Editing an antibody Fv against UPF0434 protein HF877_20250

A lysine sits in a loop of the target, just after a proline and two acidic residues. The target is the Actinomycetes protein HF877_20250, or possibly one domain of it. All structures and binding changes here are computational predictions, not measurements.

Target: MAVDPTLLNILACPEDKGPLLLVDDTVLYNPRLRRAYPIENGIPVLLIDEAVAVGDAEHEDYVTRGVPGWTRD

Starting Fv: VH: QVQLVQSGAEVQKPGASVKVSCKASGYDFTKNFMNWVRQATGQGLEWMGWMLQKSGNTGYAQKFQGRVTLTRNTSISTAYMELTSLRSEDTAVYYCATELRKSVFLPTPFEYWGQGTLVTVSS VL: DIQLTQSPSSLSASVGDSVTITCRASQGIFDNAAWYQQRPGKVPEVLIYAATILQSGVPSRFSGSGSGTDFTLTISSLQPEDVATYYCQKQDFQVTTFGQGTRLEIK

Here is the predicted structure of the unmutated complex.
Amino acid sequence: MAVDPTLLNILACPEDKGPLLLVDDTVLYNPRLRRAYPIENGIPVLLIDEAVAVGDAEHEDYVTRGVPGWTRD
Amino acid sequence: QVQLVQSGAEVQKPGASVKVSCKASGYDFTKNFMNWVRQATGQGLEWMGWMLQKSGNTGYAQKFQGRVTLTRNTSISTAYMELTSLRSEDTAVYYCATELRKSVFLPTPFEYWGQGTLVTVSS
Amino acid sequence: DIQLTQSPSSLSASVGDSVTITCRASQGIFDNAAWYQQRPGKVPEVLIYAATILQSGVPSRFSGSGSGTDFTLTISSLQPEDVATYYCQKQDFQVTTFGQGTRLEIK
Repeated sequence: MAVDPTLLNILACPEDKGPLLLVDDTVLYNPRLRRAYPIENGIPVLLIDEAVAVGDAEHEDYVTRGVPGWTRD
Repeated sequence: QVQLVQSGAEVQKPGASVKVSCKASGYDFTKNFMNWVRQATGQGLEWMGWMLQKSGNTGYAQKFQGRVTLTRNTSISTAYMELTSLRSEDTAVYYCATELRKSVFLPTPFEYWGQGTLVTVSS
Repeated sequence: DIQLTQSPSSLSASVGDSVTITCRASQGIFDNAAWYQQRPGKVPEVLIYAATILQSGVPSRFSGSGSGTDFTLTISSLQPEDVATYYCQKQDFQVTTFGQGTRLEIK
């Protein structure tokens, strides 16, 4: 089940409250903290303990192809 | 039952610093944001900043950037707000207020507030 | 940064009246608005969040509406205990702010 991109307008990173990038239908990514949150069966798992740290190569990939969320302020 | 209990009133001179504490109970302190809001007598509410207690990540209002520092001691569930280079216009009641996130799909209000700490800055 | 402007700054109304307080954001904030009541000598208490959702334990005479830039708090059938200052808040994800407040008195 695909994540509705309009969810990006209401979702914020649980660690810094900032916007997230939607990467495919698999992760919500915080490029500032380099933390990836899984999407399981179309449901975002926005739990600090479930985040995966992201290295340089994967960071570049995610930033390049991620769909940005809200950018206000 | 959620409670936020703040330290007692302070009297300070211009140029000094003050540190207000906020002891939390009744919820998971580390997984939630704590906000600080002040209110001068007869004036409106002024947001100062937030901290996520687990990580120590902070966000500050631009007005207070450089003068306010938020800290915490997770072992005693206590948040701290320190304001430096005090001036008379910093005389206000300082509140801690918590966000208790229950849904990732809804914005979270400042649901529980401490009783407030009066800080008076006078020469 | 996004500013919130409340209208009116103060008002006086009679018990039983319906009153409306507005909050205008300088930029769109979706439904990320909250309303707080601060009675004299008391700490602020949330009434409404996410523009329209009534906080648990708050009387149903309070209601919120709006989205985008224009938000409204309505108090129907005003009661004596509703004497307070009311604040709107931008429930921003990284930065929040309050409106300047609206003081309500009973005449």

Numbering is sequential along each chain. Antibody residues are marked heavy or light, and all others belong to the target. Initially, that lysine, Lys17, forms a salt bridge with heavy Glu99 amid aromatic side chains. Each trial is compared with the parent sequence, the best design so far.

Trial 1. Heavy F33W/S55E alters CDR-H1 and CDR-H2, where heavy Phe33 rests against Lys17 and heavy Ser55 grazes Glu15. After these edits, predicted affinity is lower, and the parent sequence stays. No reliable pose emerges. The indole may crowd the loop, or the new carboxylate may repel Glu15.

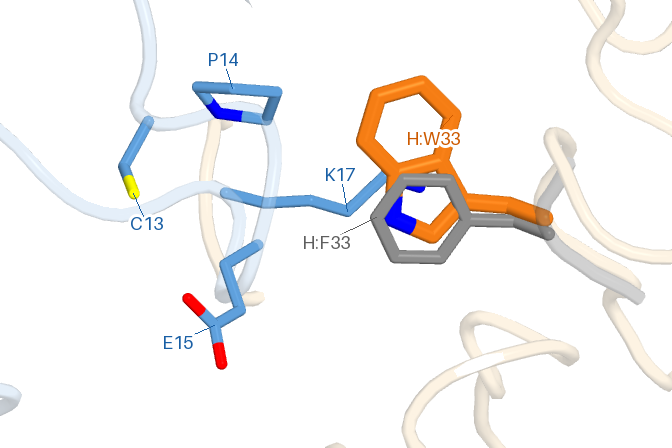
Heavy F33W near target Pro14, Glu15 and Lys17, with the old side chain gray, the new one orange and target residues blue. The close-ups each come from a single predicted structure, whose polar contacts are dashed; the text goes by what most predictions agree on, which may be fewer bonds.

Trial 2. Heavy F33Y comes with light Q94G, which removes a CDR-L3 side chain lying against Lys17 and Gly18. For predicted binding, the pair is beneficial and becomes the parent sequence. Heavy Tyr33 keeps the Lys17 packing and hydrogen-bonds to the Pro14 backbone. Light Gly94 makes a backbone-to-backbone hydrogen bond with Lys17, while light Phe93 shifts from Lys17 onto Gly18 and Pro19. The added hydroxyl and a closer backbone approach may both help.

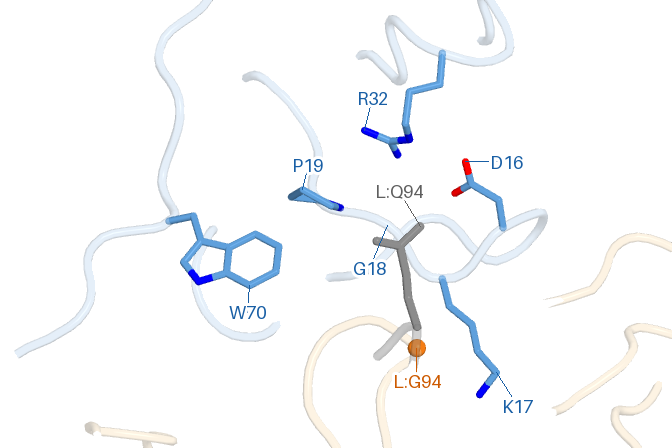
Light Q94G beside target Lys17, Gly18 and Pro19.

Trial 3. Heavy Y33W alone replaces the ring contacting Pro14 and Lys17. When it is introduced, the modelled complex is much weaker, so tyrosine stays. The variant cannot be placed confidently. Tryptophan lacks the hydroxyl and is probably too bulky, which would also fit trial 1.

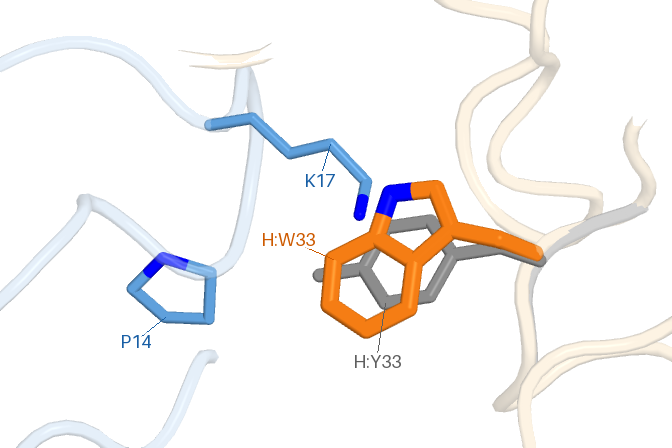
Heavy Y33W overlaid on the parent pose, near target Pro14 and Lys17.

Trial 4. Light D92V/F93E changes an aspartate paired with Arg72 and a ring touching Asn9, Ala12, Gly18, Pro19 and Trp70. This variant is predicted to bind worse and is dropped. Its pose is uncertain, but losing a salt bridge and putting charge on a largely nonpolar patch are both plausible costs.

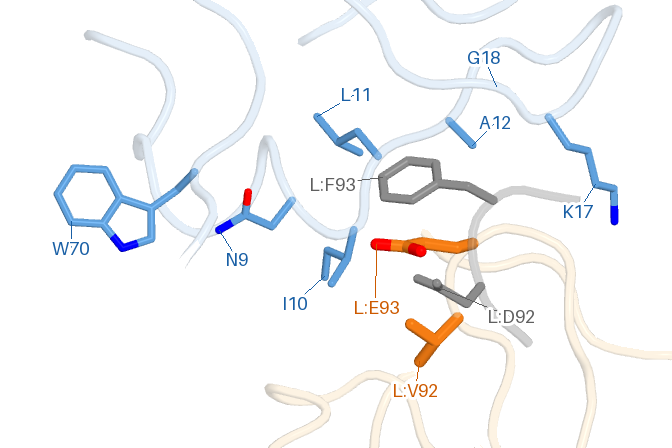
Light D92V/F93E near target Asn9, Ala12, Gly18 and Trp70.

Trial 5. Light F30E/F93M replaces that same ring and a CDR-L1 phenylalanine lying on Asn9 and Ile10. Afterward, computed affinity is far lower, and neither edit is kept. There is no dependable pose. Flexible methionine may substitute poorly for a flat ring, though the glutamate could also be responsible.

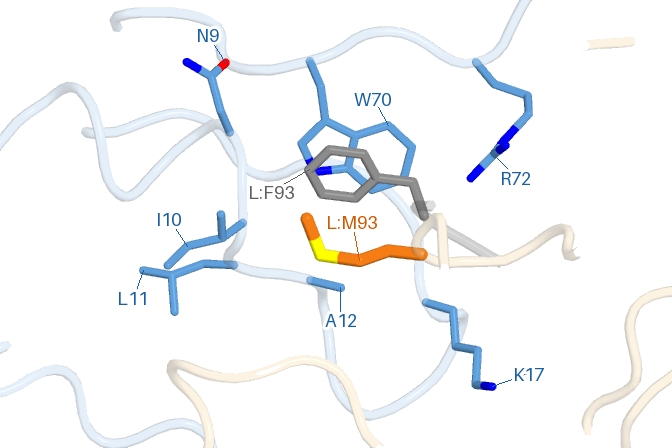
Light F93M near target Asn9, Ala12 and Trp70.

Trial 6. Heavy V104T changes a CDR-H3 contact with Leu46, and light N32Y enlarges a residue just brushing Asn9 and Ile10. For modelled binding, the combination is strongly detrimental and is discarded. With no trustworthy pose, the cause is unclear, though tyrosine may need more room than asparagine leaves.

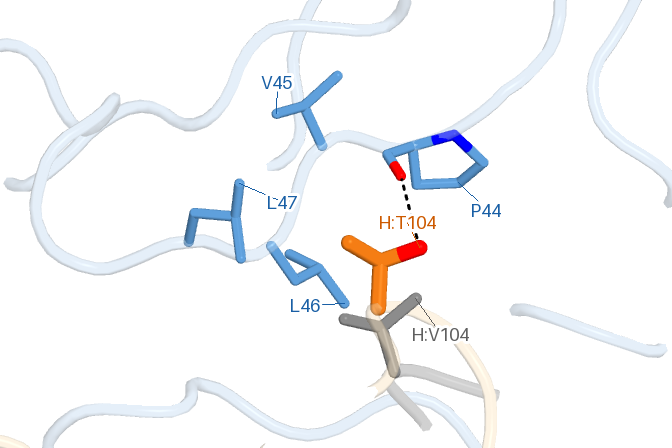
Heavy V104T beside target Val45, Leu46 and Leu47.

Trial 7. Heavy Y33Q/R101L and light F30S replace the tyrosine at Pro14 and Lys17, an arginine skimming Leu46, and the ring on Asn9 and Ile10. With these introduced, the predicted complex is much weaker, and the parent sequence stands. No convincing arrangement is found. Losing the tyrosine is a reasonable suspect, but is not isolated.

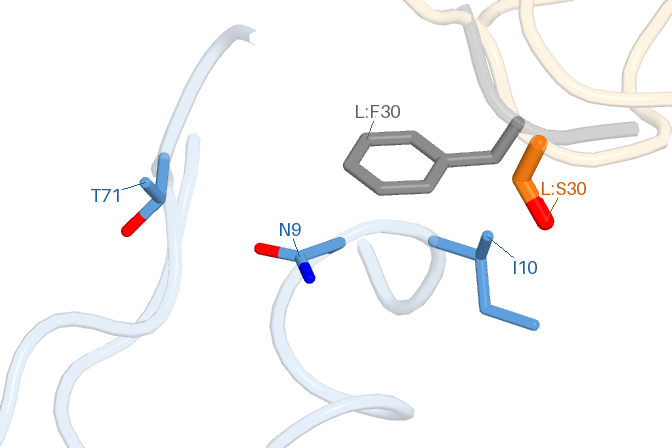
Light F30S overlaid on the parent pose, near target Asn9 and Ile10.

Trial 8. Heavy L52P/S55H edits CDR-H2, where the leucine presses on Glu15 and the serine only grazes it. The variant is expected to bind far worse and is set aside. Its placement is unresolved. Proline could distort the antibody loop, or histidine could crowd it.

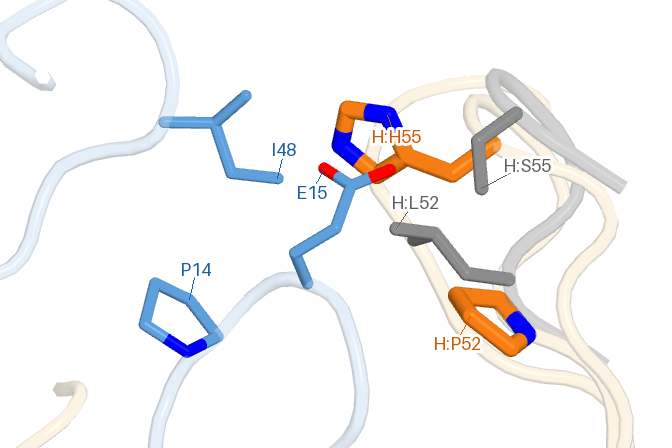
Heavy L52P/S55H overlaid on the parent pose, near target Pro14, Glu15 and Ile48.

Trial 9. Heavy Y33E/W50Y/F105Y changes the tyrosine at Pro14 and Lys17, the tryptophan against Asp16 and Lys17, and the phenylalanine on Leu11 and Pro44. After these edits, predicted affinity is lower, so none carries forward. The pose is again uncertain. Aromatic packing around Lys17 may matter more than another nearby negative charge.

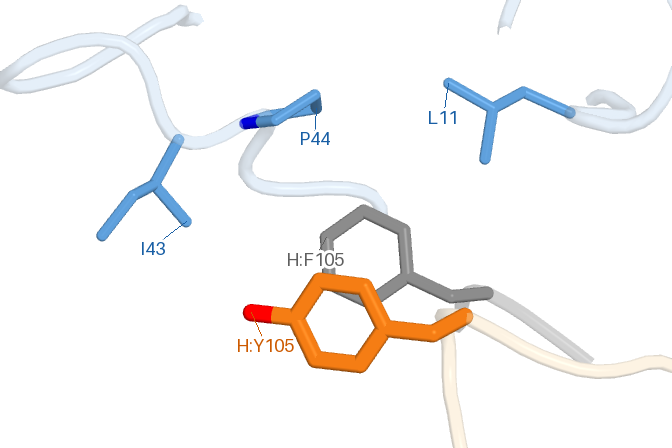
Heavy F105Y overlaid on the parent pose, near target Leu11, Ile43 and Pro44.

Trial 10. Heavy K54R/R101F/V104E replaces a lysine paired with Asp49, the arginine skimming Leu46, and the valine resting on Leu46. For computed binding, the set is beneficial and becomes the parent sequence. Heavy Arg54 keeps the salt bridge and also lies against Ile48. Heavy Glu104 retains the Leu46 packing and hydrogen-bonds to that residue's backbone, while heavy Phe101 only brushes Leu47. Long side chains that combine packing with polar bonds may suit this edge, although no edit is tested alone.

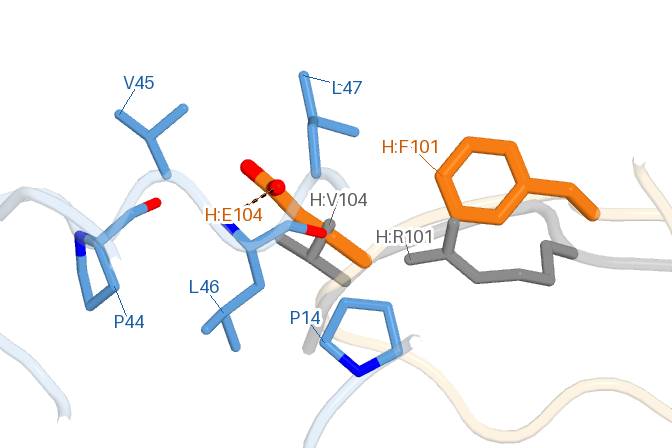
Heavy R101F/V104E near target Pro14, Leu46 and Leu47.

Trial 11. Light F30N/Q91D replaces the ring on Asn9 and Ile10 and a glutamine in marginal contact with Lys17. When the pair is introduced, the modelled complex is tighter, and this becomes the parent sequence. Light Asn30 merely grazes Asn9, and light Asp91 has no persistent contact. Heavy Glu104 trades Leu46 packing for a backbone-to-backbone hydrogen bond, heavy Phe105 moves from Leu11 to Leu7 and Ile43, and heavy Asn57 loses its bond to the Glu15 backbone. The gain may come from this resettling. The light Phe30 ring appears dispensable, so its loss alone need not explain trials 5 and 7.

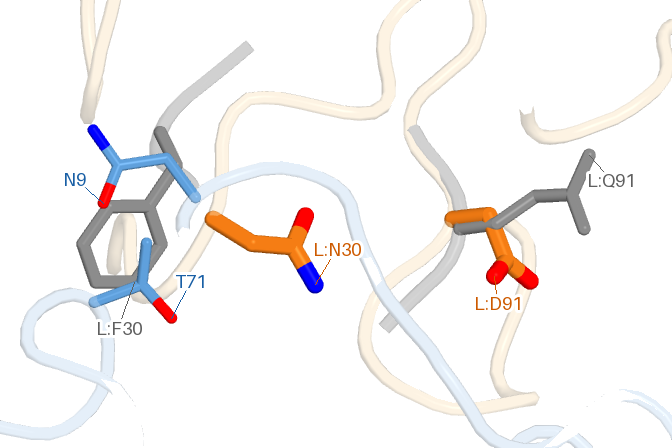
Light F30N/Q91D near target Asn9 and Thr71, with the previous binder overlaid on the new pose.

Trial 12. Heavy S103P changes a serine brushing Leu47, and light G28F a glycine with no lasting contact. This variant is predicted to bind worse and is dropped. Light Phe28 reaches Arg72 and heavy Asn57 regains its Glu15 bond, but heavy Pro103 makes no stable contact and heavy Glu104 loses packing on Leu47. Restricting either loop's backbone may cost more than the new contacts return.

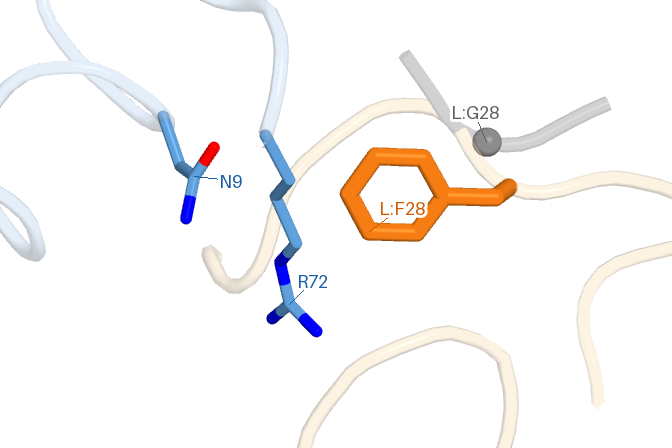
Light G28F near target Asn9 and Arg72.

Trial 13. Heavy W50E and light D31I/F93A remove the indole on Asp16 and Lys17, an aspartate that touches Asn9 and bonds with it backbone to backbone, and the ring on Ala12, Gly18 and Pro19. Afterward, expected affinity is far lower, and the parent sequence stays. No credible pose remains. Stripping aromatics from both sides of the Lys17 loop is a likely cause.

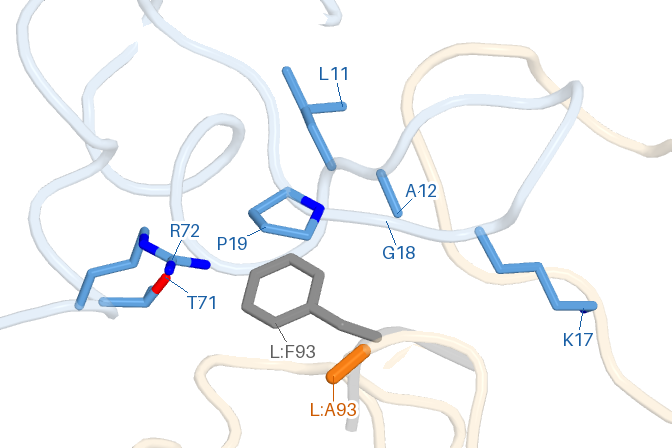
Light F93A overlaid on the parent pose, near target Ala12, Gly18 and Pro19.

Trial 14. Heavy Y33F/F105I and light D31F alter the tyrosine at Pro14 and Lys17, the ring on Leu7 and Ile43, and the aspartate at Asn9. For predicted binding, the set is detrimental and is discarded. Heavy Phe33 keeps only Lys17, heavy Ile105 keeps only Leu7, and light Phe31 trades Asn9 for Ile10. Heavy Glu104 loses its backbone bond to Leu46, and heavy Pro107 leaves Ile10. The lost hydrogen bonds and packing probably share the cost.

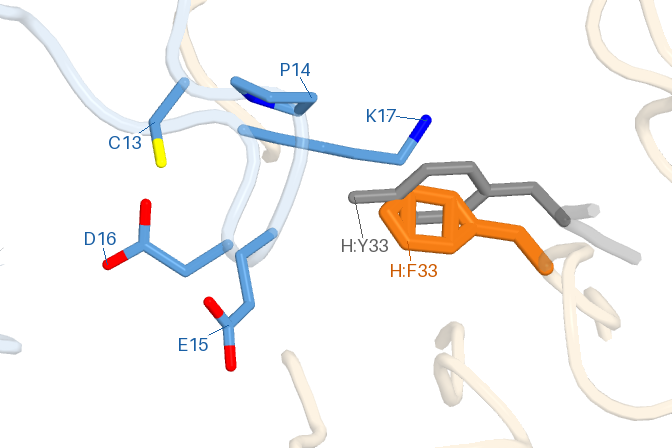
Heavy Y33F beside target Pro14, Glu15 and Lys17.

Trial 15. Light A33V enlarges a CDR-L1 residue with no sustained target contact. When it is introduced, the computed complex is tighter, and the edit is kept. Valine also stays off the target, so its contacts do not explain the gain. It may support the loop from within.

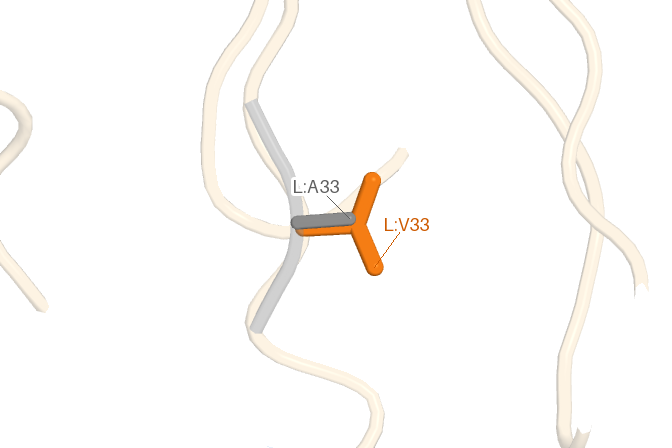
Light A33V, with no target residue close enough to draw.

The best design carries heavy F33Y/K54R/R101F/V104E and light F30N/A33V/Q91D/Q94G. It is predicted to bind far better than the starting Fv, with a confidently modelled interface.

Final Fv: VH: QVQLVQSGAEVQKPGASVKVSCKASGYDFTKNYMNWVRQATGQGLEWMGWMLQRSGNTGYAQKFQGRVTLTRNTSISTAYMELTSLRSEDTAVYYCATELFKSEFLPTPFEYWGQGTLVTVSS VL: DIQLTQSPSSLSASVGDSVTITCRASQGINDNVAWYQQRPGKVPEVLIYAATILQSGVPSRFSGSGSGTDFTLTISSLQPEDVATYYCQKDDFGVTTFGQGTRLEIK

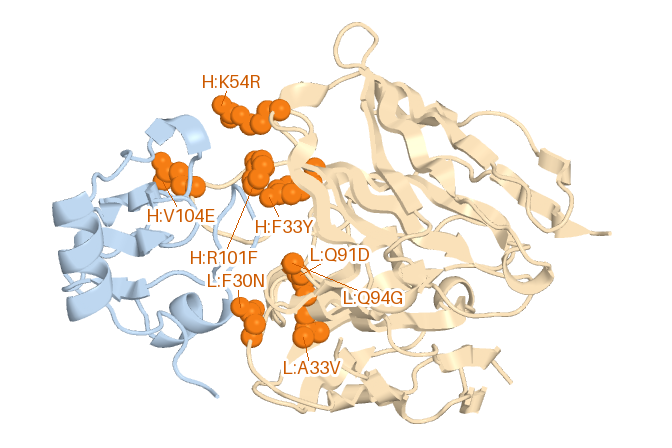
The final complex, with the target pale blue, the binder pale orange and changed side chains as orange spheres.

The predictions favor enclosing the Lys17 loop. Heavy Glu99 supplies the countercharge, heavy Trp50 and Tyr33 provide aromatic packing, and the tyrosine also hydrogen-bonds to the Pro14 and Glu15 backbone. Heavy Leu52 meets Glu15 and heavy Phe101 meets Pro14. Light Gly94 bonds to the Lys17 backbone, while light Phe93 covers Ala12, Gly18, Pro19 and Trp70.

Farther out, they favor an aromatic ring at heavy 105 against Leu7, Ile43 and Pro44, a long basic side chain at heavy 54 for Ile48 and Asp49, and backbone pairing between heavy Glu104 and Leu46. Compact polar residues suit CDR-L1, where light Asn30 bonds to the Leu11 backbone and light Asp31 engages Asn9 and Arg72.

The clearest thing to avoid is tryptophan at heavy 33. Replacing heavy Trp50, heavy Phe105 or light Phe93, or putting proline at heavy 52 or 103, also accompanies weaker predicted binding, though only in combination with other edits.